The target was a STAS-like domain-containing protein from Pseudomonadaceae.

Target sequence: MTKPFTIQVADFSDIPHGRNDLDGPANGLRFRKDRLLPALAEHEYILVDFEGVKGCGSSFADESFAGLVLYEGFSKEEVLRRITYKYRYQSVIKNIYKYIEEAEEKLRKDSSQE

Starting minibinder sequence: SREARRREKIARIMEEVEGQLGKPLTDEQSDFVLDFIKAQFAADEDVDTSEYLAKARKVFPGTDEEELEGILDMIPGFVRVYKKQLQ

The predicted pose of the binder on its target:
């Protein structure tokens, strides 16, 4: 495995929060579009490093990472394979994995209800 | 009004806490979190979390201490952002 490309979340914000610009500029949609997607286009493996982040909102994490599955056409398996996370609060990382799983389940349910 | 907008921001912080825990808060847990949020809104500096952490262990007996620390560390950051937006 080659060394992953590192995204320093604190360079984006030390308190990332919210889903979109209605919540403020440090939101998950912006992080996904401006940082995650360009990095994924140029690198096979990404490390998302939360060093220096004072707190990470659940809405931010959901929109940023589960949004790859819900809105950008990634599978859960691809996201889990290509992106790893570093943060002192492991529960935040566990929630990111939970949101990604829930996003895939939501897509299955939405397809079934058509 | 500013008071109504402040109440709205407090409610949004409560939603983020529920999001971190993955489940709705009990009444006792809500009262605890709300008390900490209001204390932080009233303070000029970040509130010392050590006394709140000790109480949180009793109010959230099934939640890992590291997760509680993360939640309590997150709240002052949100309050700081929302205080700026309310100005």
């Amino acid at each position: 495995m080659t060394k992953p490309f590192t995204i320093q979340v604190a360079d984006f914000s030390d308190i990332p929060h919210g889903r979109n610009d209605l919540d403020g500029p440090a939101n998950g949609l912006r992080f996904r579009k401006d940082r995650l997607l360009p990095a994924l286009a140029e690198h096979e493996y990404i490390l998302v490093d939360f060093e220096g982040v004072k707190g990470c909102g659940s809405s931010f994490a959901d929109e940023s990472f589960a949004g790859l599955v819900l809105y950008e056409g990634f599978s859960k398996e691809e996201v889990l394979r290509r992106i790893t996370y570093k943060y002192r609060y492991q529960s935040v990382i566990k929630n990111i994995y939970k949101y990604i799983e829930e996003a895939e389940e939501k897509l299955r349910k939405d397809s079934s209800q058509e | 009004s500013r008071e109504a907008r402040r109440r709205e921001k407090i409610a949004r912080i409560m939603e983020e806490v529920e999001g971190q825990l993955g489940k709705p808060l009990t009444d006792e847990q809500s009262d605890f979190v709300l008390d900490f949020i209001k204390a932080q809104f009233a303070a000029d500096e970040d509130v010392d979390t050590s006394e709140y952490l000790a109480k949180a262990r009793k109010v959230f007996p099934g939640t890992d201490e590291e997760e509680l620390e993360g939640i309590l560390d997150m709240i002052p950051g949100f309050v700081r952002v929302y205080k700026k937006q309310l100005q």

All structures and outcomes described here were predicted by computation, and none was measured in an experiment.

## Candidate 1: E66R/D73K

Both replacements reversed charges on binder helix 4. Glu66 had packed on target Tyr89 and hydrogen-bonded to the Gln90 backbone, while Asp73 had formed a salt bridge with target Arg88 and both packed against and hydrogen-bonded to Tyr89. Predicted affinity decreased sharply, and the starting design remained the parent. No reliable binding arrangement emerged, plausibly because the new positive charges were repelled by Arg88.

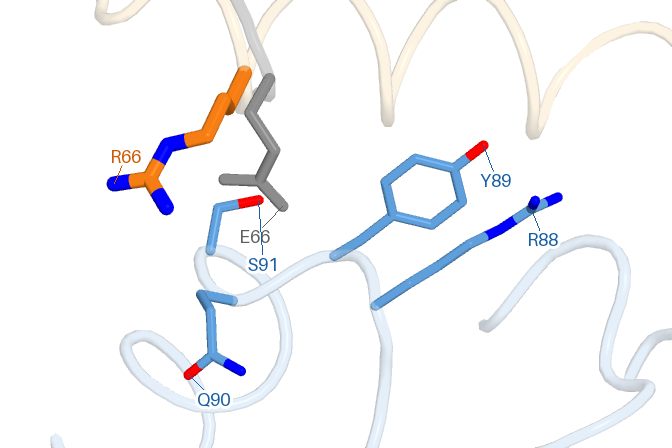
E66R near target Arg88, Tyr89 and Gln90, with the old side chain in gray, the new one in orange and target residues in blue. These views use one predicted model apiece and draw its polar contacts as dashes; the discussion ignores those that don't recur across predictions.

## Candidate 2: D31A/M74L

Binder Asp31, on helix 2, had no lasting target contact, and Met74, on helix 4, rested on target Gly55. The pair was computed to be favorable and was carried forward. Ala31 stayed out of contact, but Leu74 covered target Gly55, Cys56 and Gly57, and binder Arg80 gained a salt bridge to target Asp14. A compact, branched side chain may have suited this glycine-rich loop, although neither replacement was tested alone.

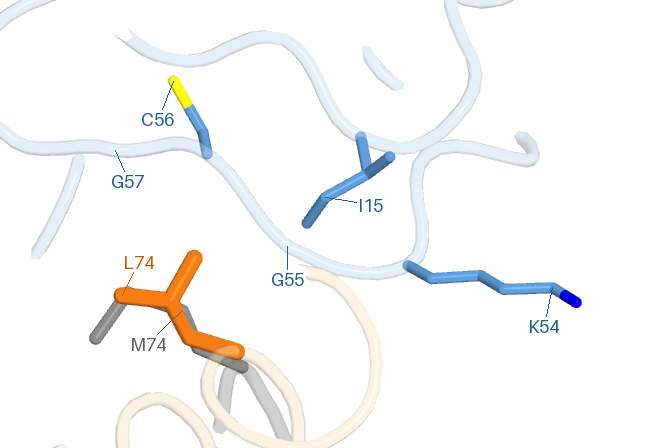
M74L beside target Gly55, Cys56 and Gly57.

## Candidate 3: Q20F/D46E

In the parent, Gln20 on helix 1 hydrogen-bonded through its backbone to target Asn95, and the binder's loop residue Asp46 had no regular partner. Predicted affinity increased, making this the new parent. Phe20 packed on target Tyr89 and Val92, its backbone now bonding to Ser91, while Glu46 remained uninvolved. Binder Glu69 gained a salt bridge to target Arg88, and Glu16 lost its bonds to target Ser59 but settled against Gly57. Burying an aromatic ring on a nonpolar patch probably contributed.

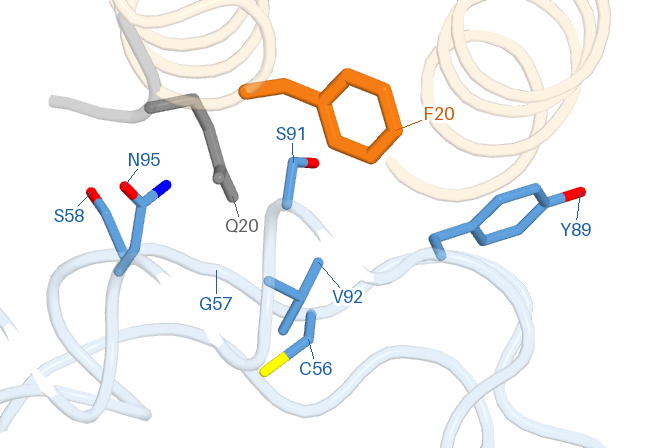
Q20F among target Tyr89, Ser91, Val92 and Asn95.

## Candidate 4: E16R/V81I

Glu16, on binder helix 1, lay against target Gly57 and Ser58 and hydrogen-bonded to both the backbone and side chain of Ser58. Val81, on helix 4, packed on target Ile15 and His17. This candidate was a far poorer predicted binder and was dropped. It could not be placed on the target with confidence. A carboxylate can accept hydrogen bonds from a backbone amide and a serine hydroxyl, a role arginine was unlikely to fill.

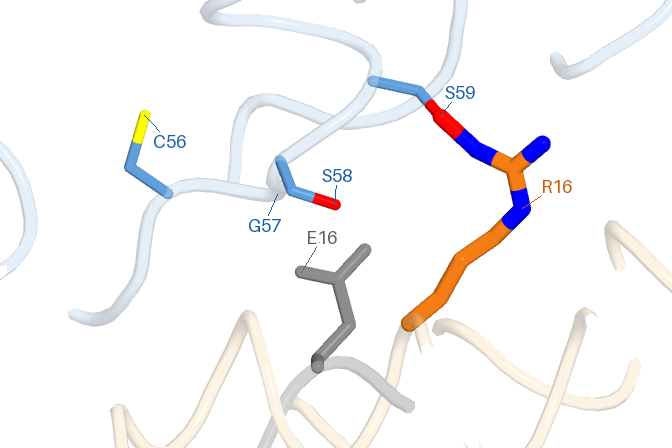
E16R near target Gly57, Ser58 and Ser59.

## Candidate 5: E66A/G77D

On binder helix 4, Glu66 packed on target Tyr89 and Gly77 grazed target Ile15. The replacements were predicted to diminish binding greatly, so the parent stood. Ala66 scarcely reached Tyr89, and Asp77 pressed on target Ile15 and Lys54. The binder shifted, losing Glu69's bridge to target Arg88 and Phe78's contact with Ile15. Removing bulk at one site while adding it where there was little room may have unseated the helix.

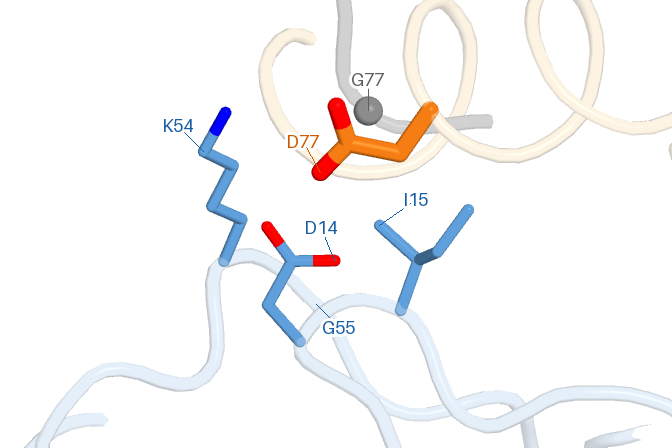
G77D beside target Ile15 and Lys54.

## Candidate 6: D73L/R80Y

Two polar links from helix 4 were involved: Asp73's hydrogen bond to target Tyr89 and Arg80's salt bridge to target Asp14. The change was computed to be strongly unfavorable and was not kept. In a displaced pose, Leu73 lay on target Ile15 and Lys54, Tyr80 found no steady partner, and binder Phe78 and Val81 left Ile15. The new nonpolar contact apparently could not compensate for the links that had positioned the helix.

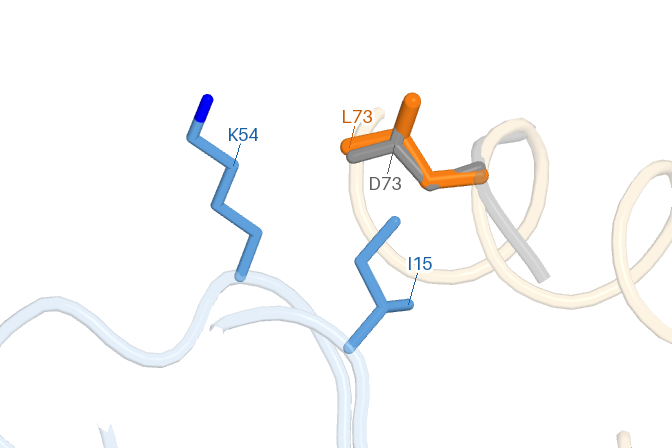
D73L near target Ile15 and Lys54, with the old binder laid onto the new pose.

## Candidate 7: E16R/E69I

Binder Glu16 engaged target Gly57 and Ser58, and Glu69, on helix 4, was paired with target Arg88. Predicted affinity decreased steeply, leaving the parent in place. As in candidate 4, no dependable pose was found. The shared Arg16 was the natural suspect, though isoleucine at 69 also removed a charge that complemented Arg88.

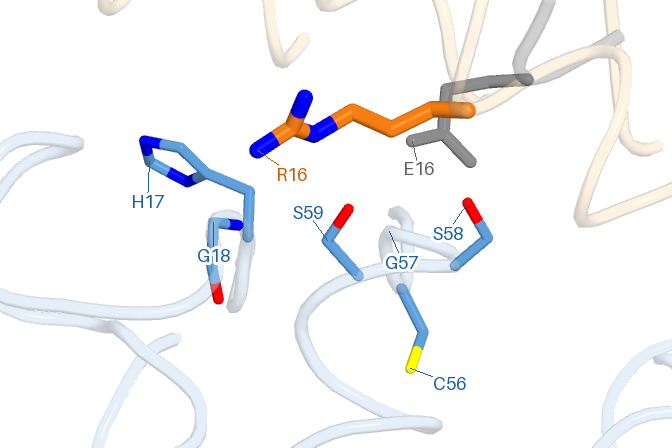
E16R near target Cys56, Gly57, Ser58 and Ser59.

## Candidate 8: G19A/E66I

Gly19, on binder helix 1, made a backbone hydrogen bond to target Asn95, and Glu66 leaned on target Tyr89. The result was a better predicted binder, which became the parent. Ala19 and Ile66 preserved those contacts, while binder Phe78 lost its contact with target Gly57, so the contacts alone did not explain the gain. Alanine may have steadied the helix, and isoleucine may have offered the tyrosine ring a more nonpolar surface.

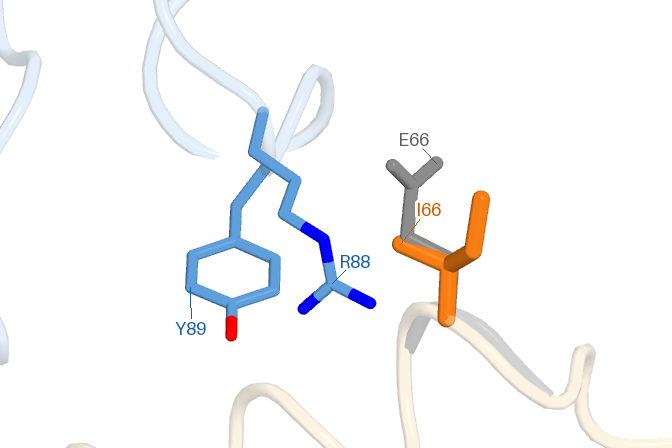
E66I beside target Arg88 and Tyr89.

## Candidate 9: F20Y/L74W

Binder Phe20 packed on target Tyr89 and Val92, with a backbone bond to Ser91, while Leu74 by now only brushed target Lys54 and Gly55. These replacements were predicted to diminish binding severely and were discarded. Tyr20 kept the packing but lost the backbone bond. Trp74 spread over target Lys54, Gly55, Cys56, Tyr87 and Val92 and hydrogen-bonded to Tyr87, but binder Phe78 came off target His17. The indole may have been too bulky, or the added hydroxyl costly to bury.

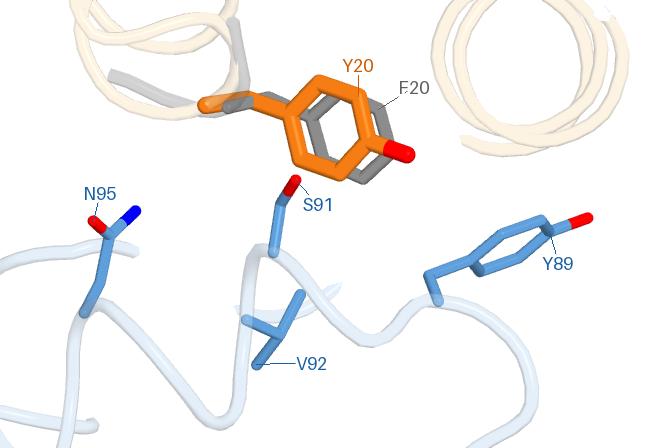
F20Y among target Tyr89, Ser91, Val92 and Asn95.

## Candidate 10: A54E/R80L

Ala54, on binder helix 3, had no persistent target contact, whereas Arg80 bridged to target Asp14. Predicted affinity decreased, and the parent was retained. Neither new residue engaged the target steadily. Loss of the salt bridge was the likeliest cause, although an effect of Glu54 on the binder itself could not be excluded.

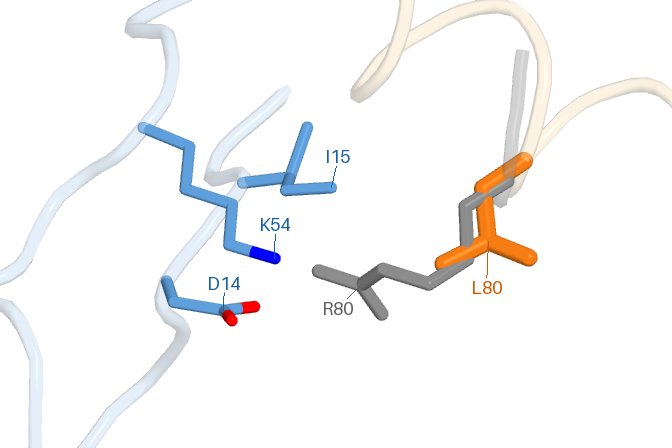
R80L near target Asp14, Ile15 and Lys54.

## Candidate 11: G70Y/G77W

Two glycines of binder helix 4 were replaced, Gly70 having lightly touched target Tyr89 and Gly77 target Ile15. The pair was computed to be highly unfavorable and was set aside. Tyr70 contacted target Gly55, Tyr87, Tyr89 and Val92 and bonded to the Cys56 backbone, while Trp77 lay on target Ile15 and Lys54. However, binder Phe20 and Asp73 both lost hold of Tyr89. The glycines had probably allowed a close approach that large rings disturbed.

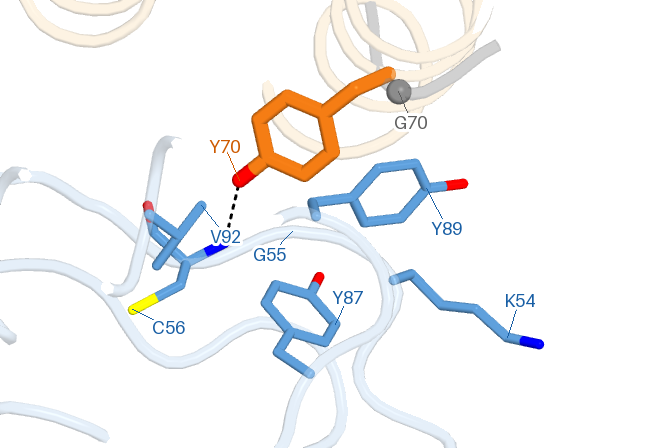
G70Y among target Gly55, Cys56, Tyr87, Tyr89 and Val92.

## Candidate 12: G70E/F78Q

Binder Gly70 sat just within reach of target Tyr89, and Phe78, further along helix 4, packed on target Ile15 and His17. A much poorer predicted binder resulted, and the parent was unchanged. The modelled complex was too uncertain to assign contacts. Glutamate may have pushed a charge into a tight space, while glutamine lacked the flat, nonpolar face of phenylalanine.

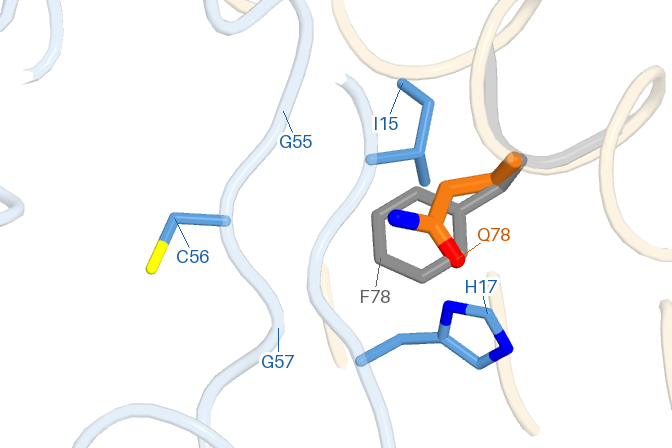
F78Q near target Ile15 and His17, with the variant laid onto the earlier design's pose.

## Candidate 13: E16A/F78Y

Here the binder residues were Glu16, which touched target Gly57 and bonded to Ser58, and Phe78, which covered target Ile15 and His17. Predicted affinity decreased greatly, so neither replacement was kept. Tyr78 retained the ring's contacts, but Ala16 no longer engaged the target. Together with the arginine variants, this suggested that the glutamate's hydrogen bonds mattered, though a penalty from the tyrosine hydroxyl remained possible.

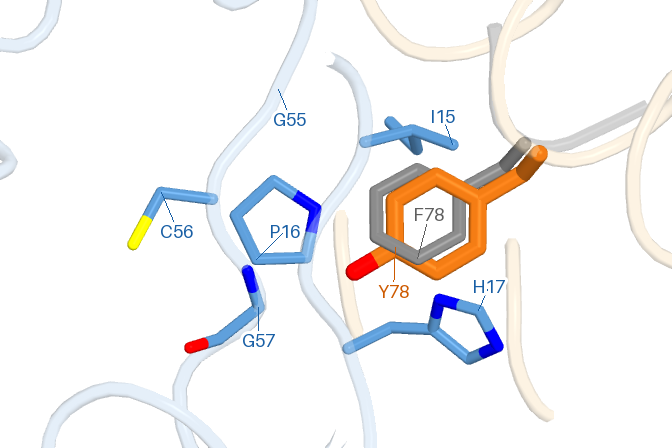
F78Y beside target Ile15, Pro16 and His17.

## Candidate 14: E69F/G70F

Binder Glu69 formed the salt bridge with target Arg88, and its neighbor Gly70 skimmed target Tyr89. The two phenylalanines were predicted to diminish binding substantially and were not adopted. Phe69 made only glancing contact with Tyr89. Phe70 packed on target Gly55, Tyr87, Tyr89 and Val92, while binder Phe20 lost Tyr89 and its bond to target Ser91. As in candidate 11, a ring at 70 seemed to compete with Phe20 for the same surface.

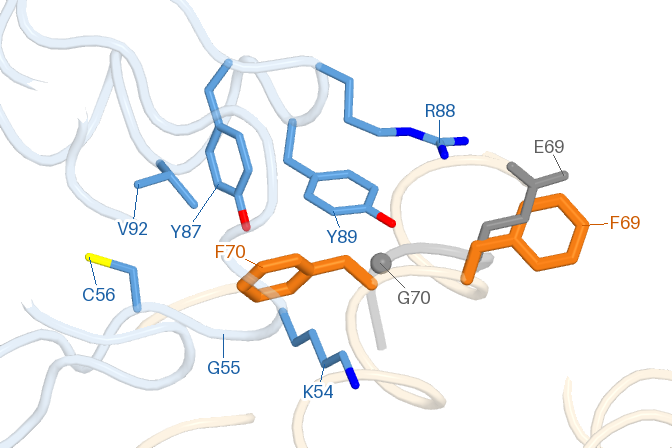
E69F/G70F near target Tyr87, Arg88, Tyr89 and Val92.

## Candidate 15: R80Y/V81S

Toward the end of helix 4, Arg80 paired with target Asp14 and Val81 rested on target Ile15 and His17. This combination was computed to be very unfavorable, and the parent stayed. Tyr80 had no stable contact, and Ser81 exchanged the valine's packing for a hydrogen bond to His17. That bond was probably poor compensation for both an ion pair and nonpolar burial.

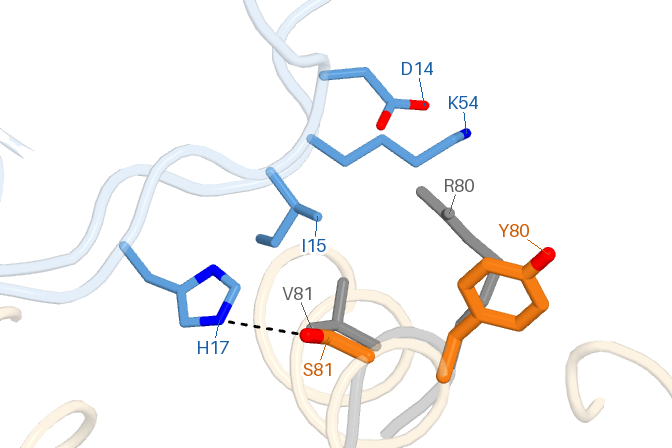
R80Y/V81S near target Asp14, Ile15 and His17.

## Candidate 16: D44E/V47I

Asp44 and Val47 lay in a binder loop without sustained target contact. Predicted affinity was essentially unchanged, and the parent was kept. Glu44 and Ile47 also stayed clear of the target, as might be expected of conservative replacements away from the interface.

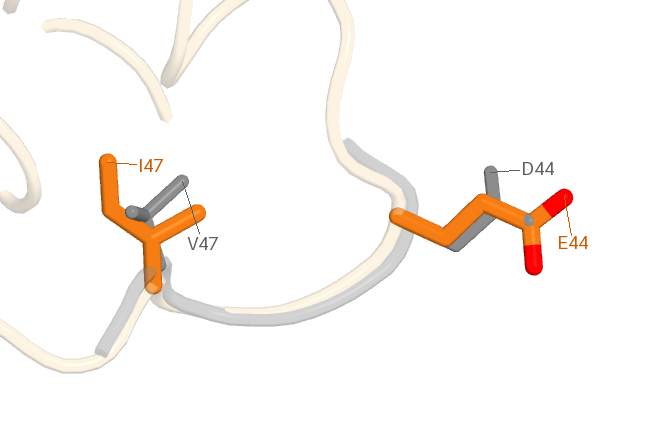
D44E/V47I, with no target residue close enough to be drawn.

## Candidate 17: E69Y/V81I

Binder Glu69 was bridged to target Arg88, and Val81 packed on target Ile15 and His17. The candidate was a poorer predicted binder and was not carried forward. Ile81 maintained the valine's contacts, whereas Tyr69 gave up the bridge and only grazed target Tyr89. The missing charge pair was the more evident explanation, consistent with the other replacements at 69.

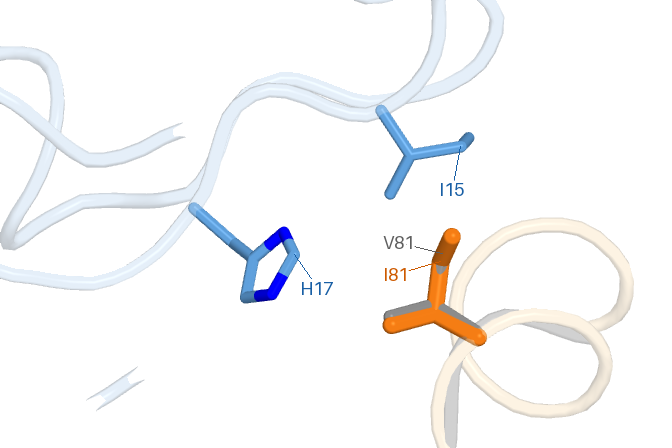
V81I beside target Ile15 and His17.

## The final design

The best design was candidate 8, which carried G19A/Q20F/D31A/D46E/E66I/M74L. It had a confidently modelled interface and was a far better predicted binder than the starting design.

Final sequence: SREARRREKIARIMEEVEAFLGKPLTDEQSAFVLDFIKAQFAADEEVDTSEYLAKARKVFPGTDEIELEGILDLIPGFVRVYKKQLQ

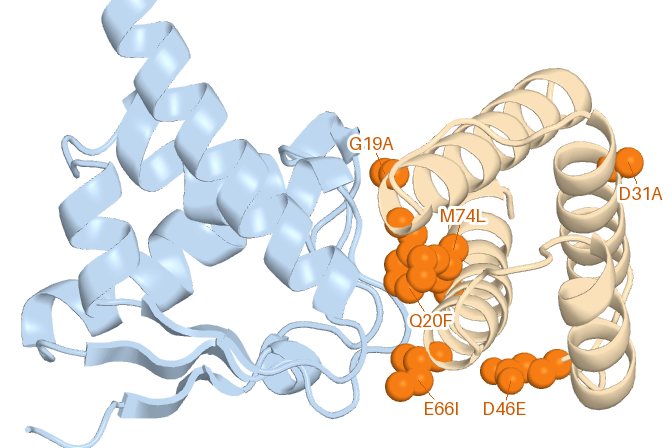
The whole final complex, with the target in pale blue, the binder in pale orange and side chains that differ from the start as orange spheres.

## What the target wants from a binder

Binder helices 1 and 4 carried the interface. Because replacements came in pairs, the preference at any single position remained an inference.

On helix 1, the predictions favored glutamate at 16 to hydrogen-bond with target Ser58, alanine at 19 with its backbone bonded to target Asn95, and phenylalanine at 20 against target Tyr89 and Val92. On helix 4, they favored nonpolar side chains of matching size: isoleucine at 66 on Tyr89, leucine at 74 near target Gly55, and Phe78 and Val81 over target Ile15 and His17. Polar links lay among these, from Glu69 to target Arg88, Asp73 to Tyr89, and Arg80 to target Asp14. Binder Gln85, never varied, added hydrogen bonds to target His17 and the Asp23 backbone.

The predictions disfavored positive charge at binder positions 16, 66 and 73, loss of either salt bridge, and more polar residues at 20, 78 or 81. They also favored keeping glycine at 70 and 77 and avoiding tryptophan at 74, since bulky side chains there gained contacts while established ones were lost.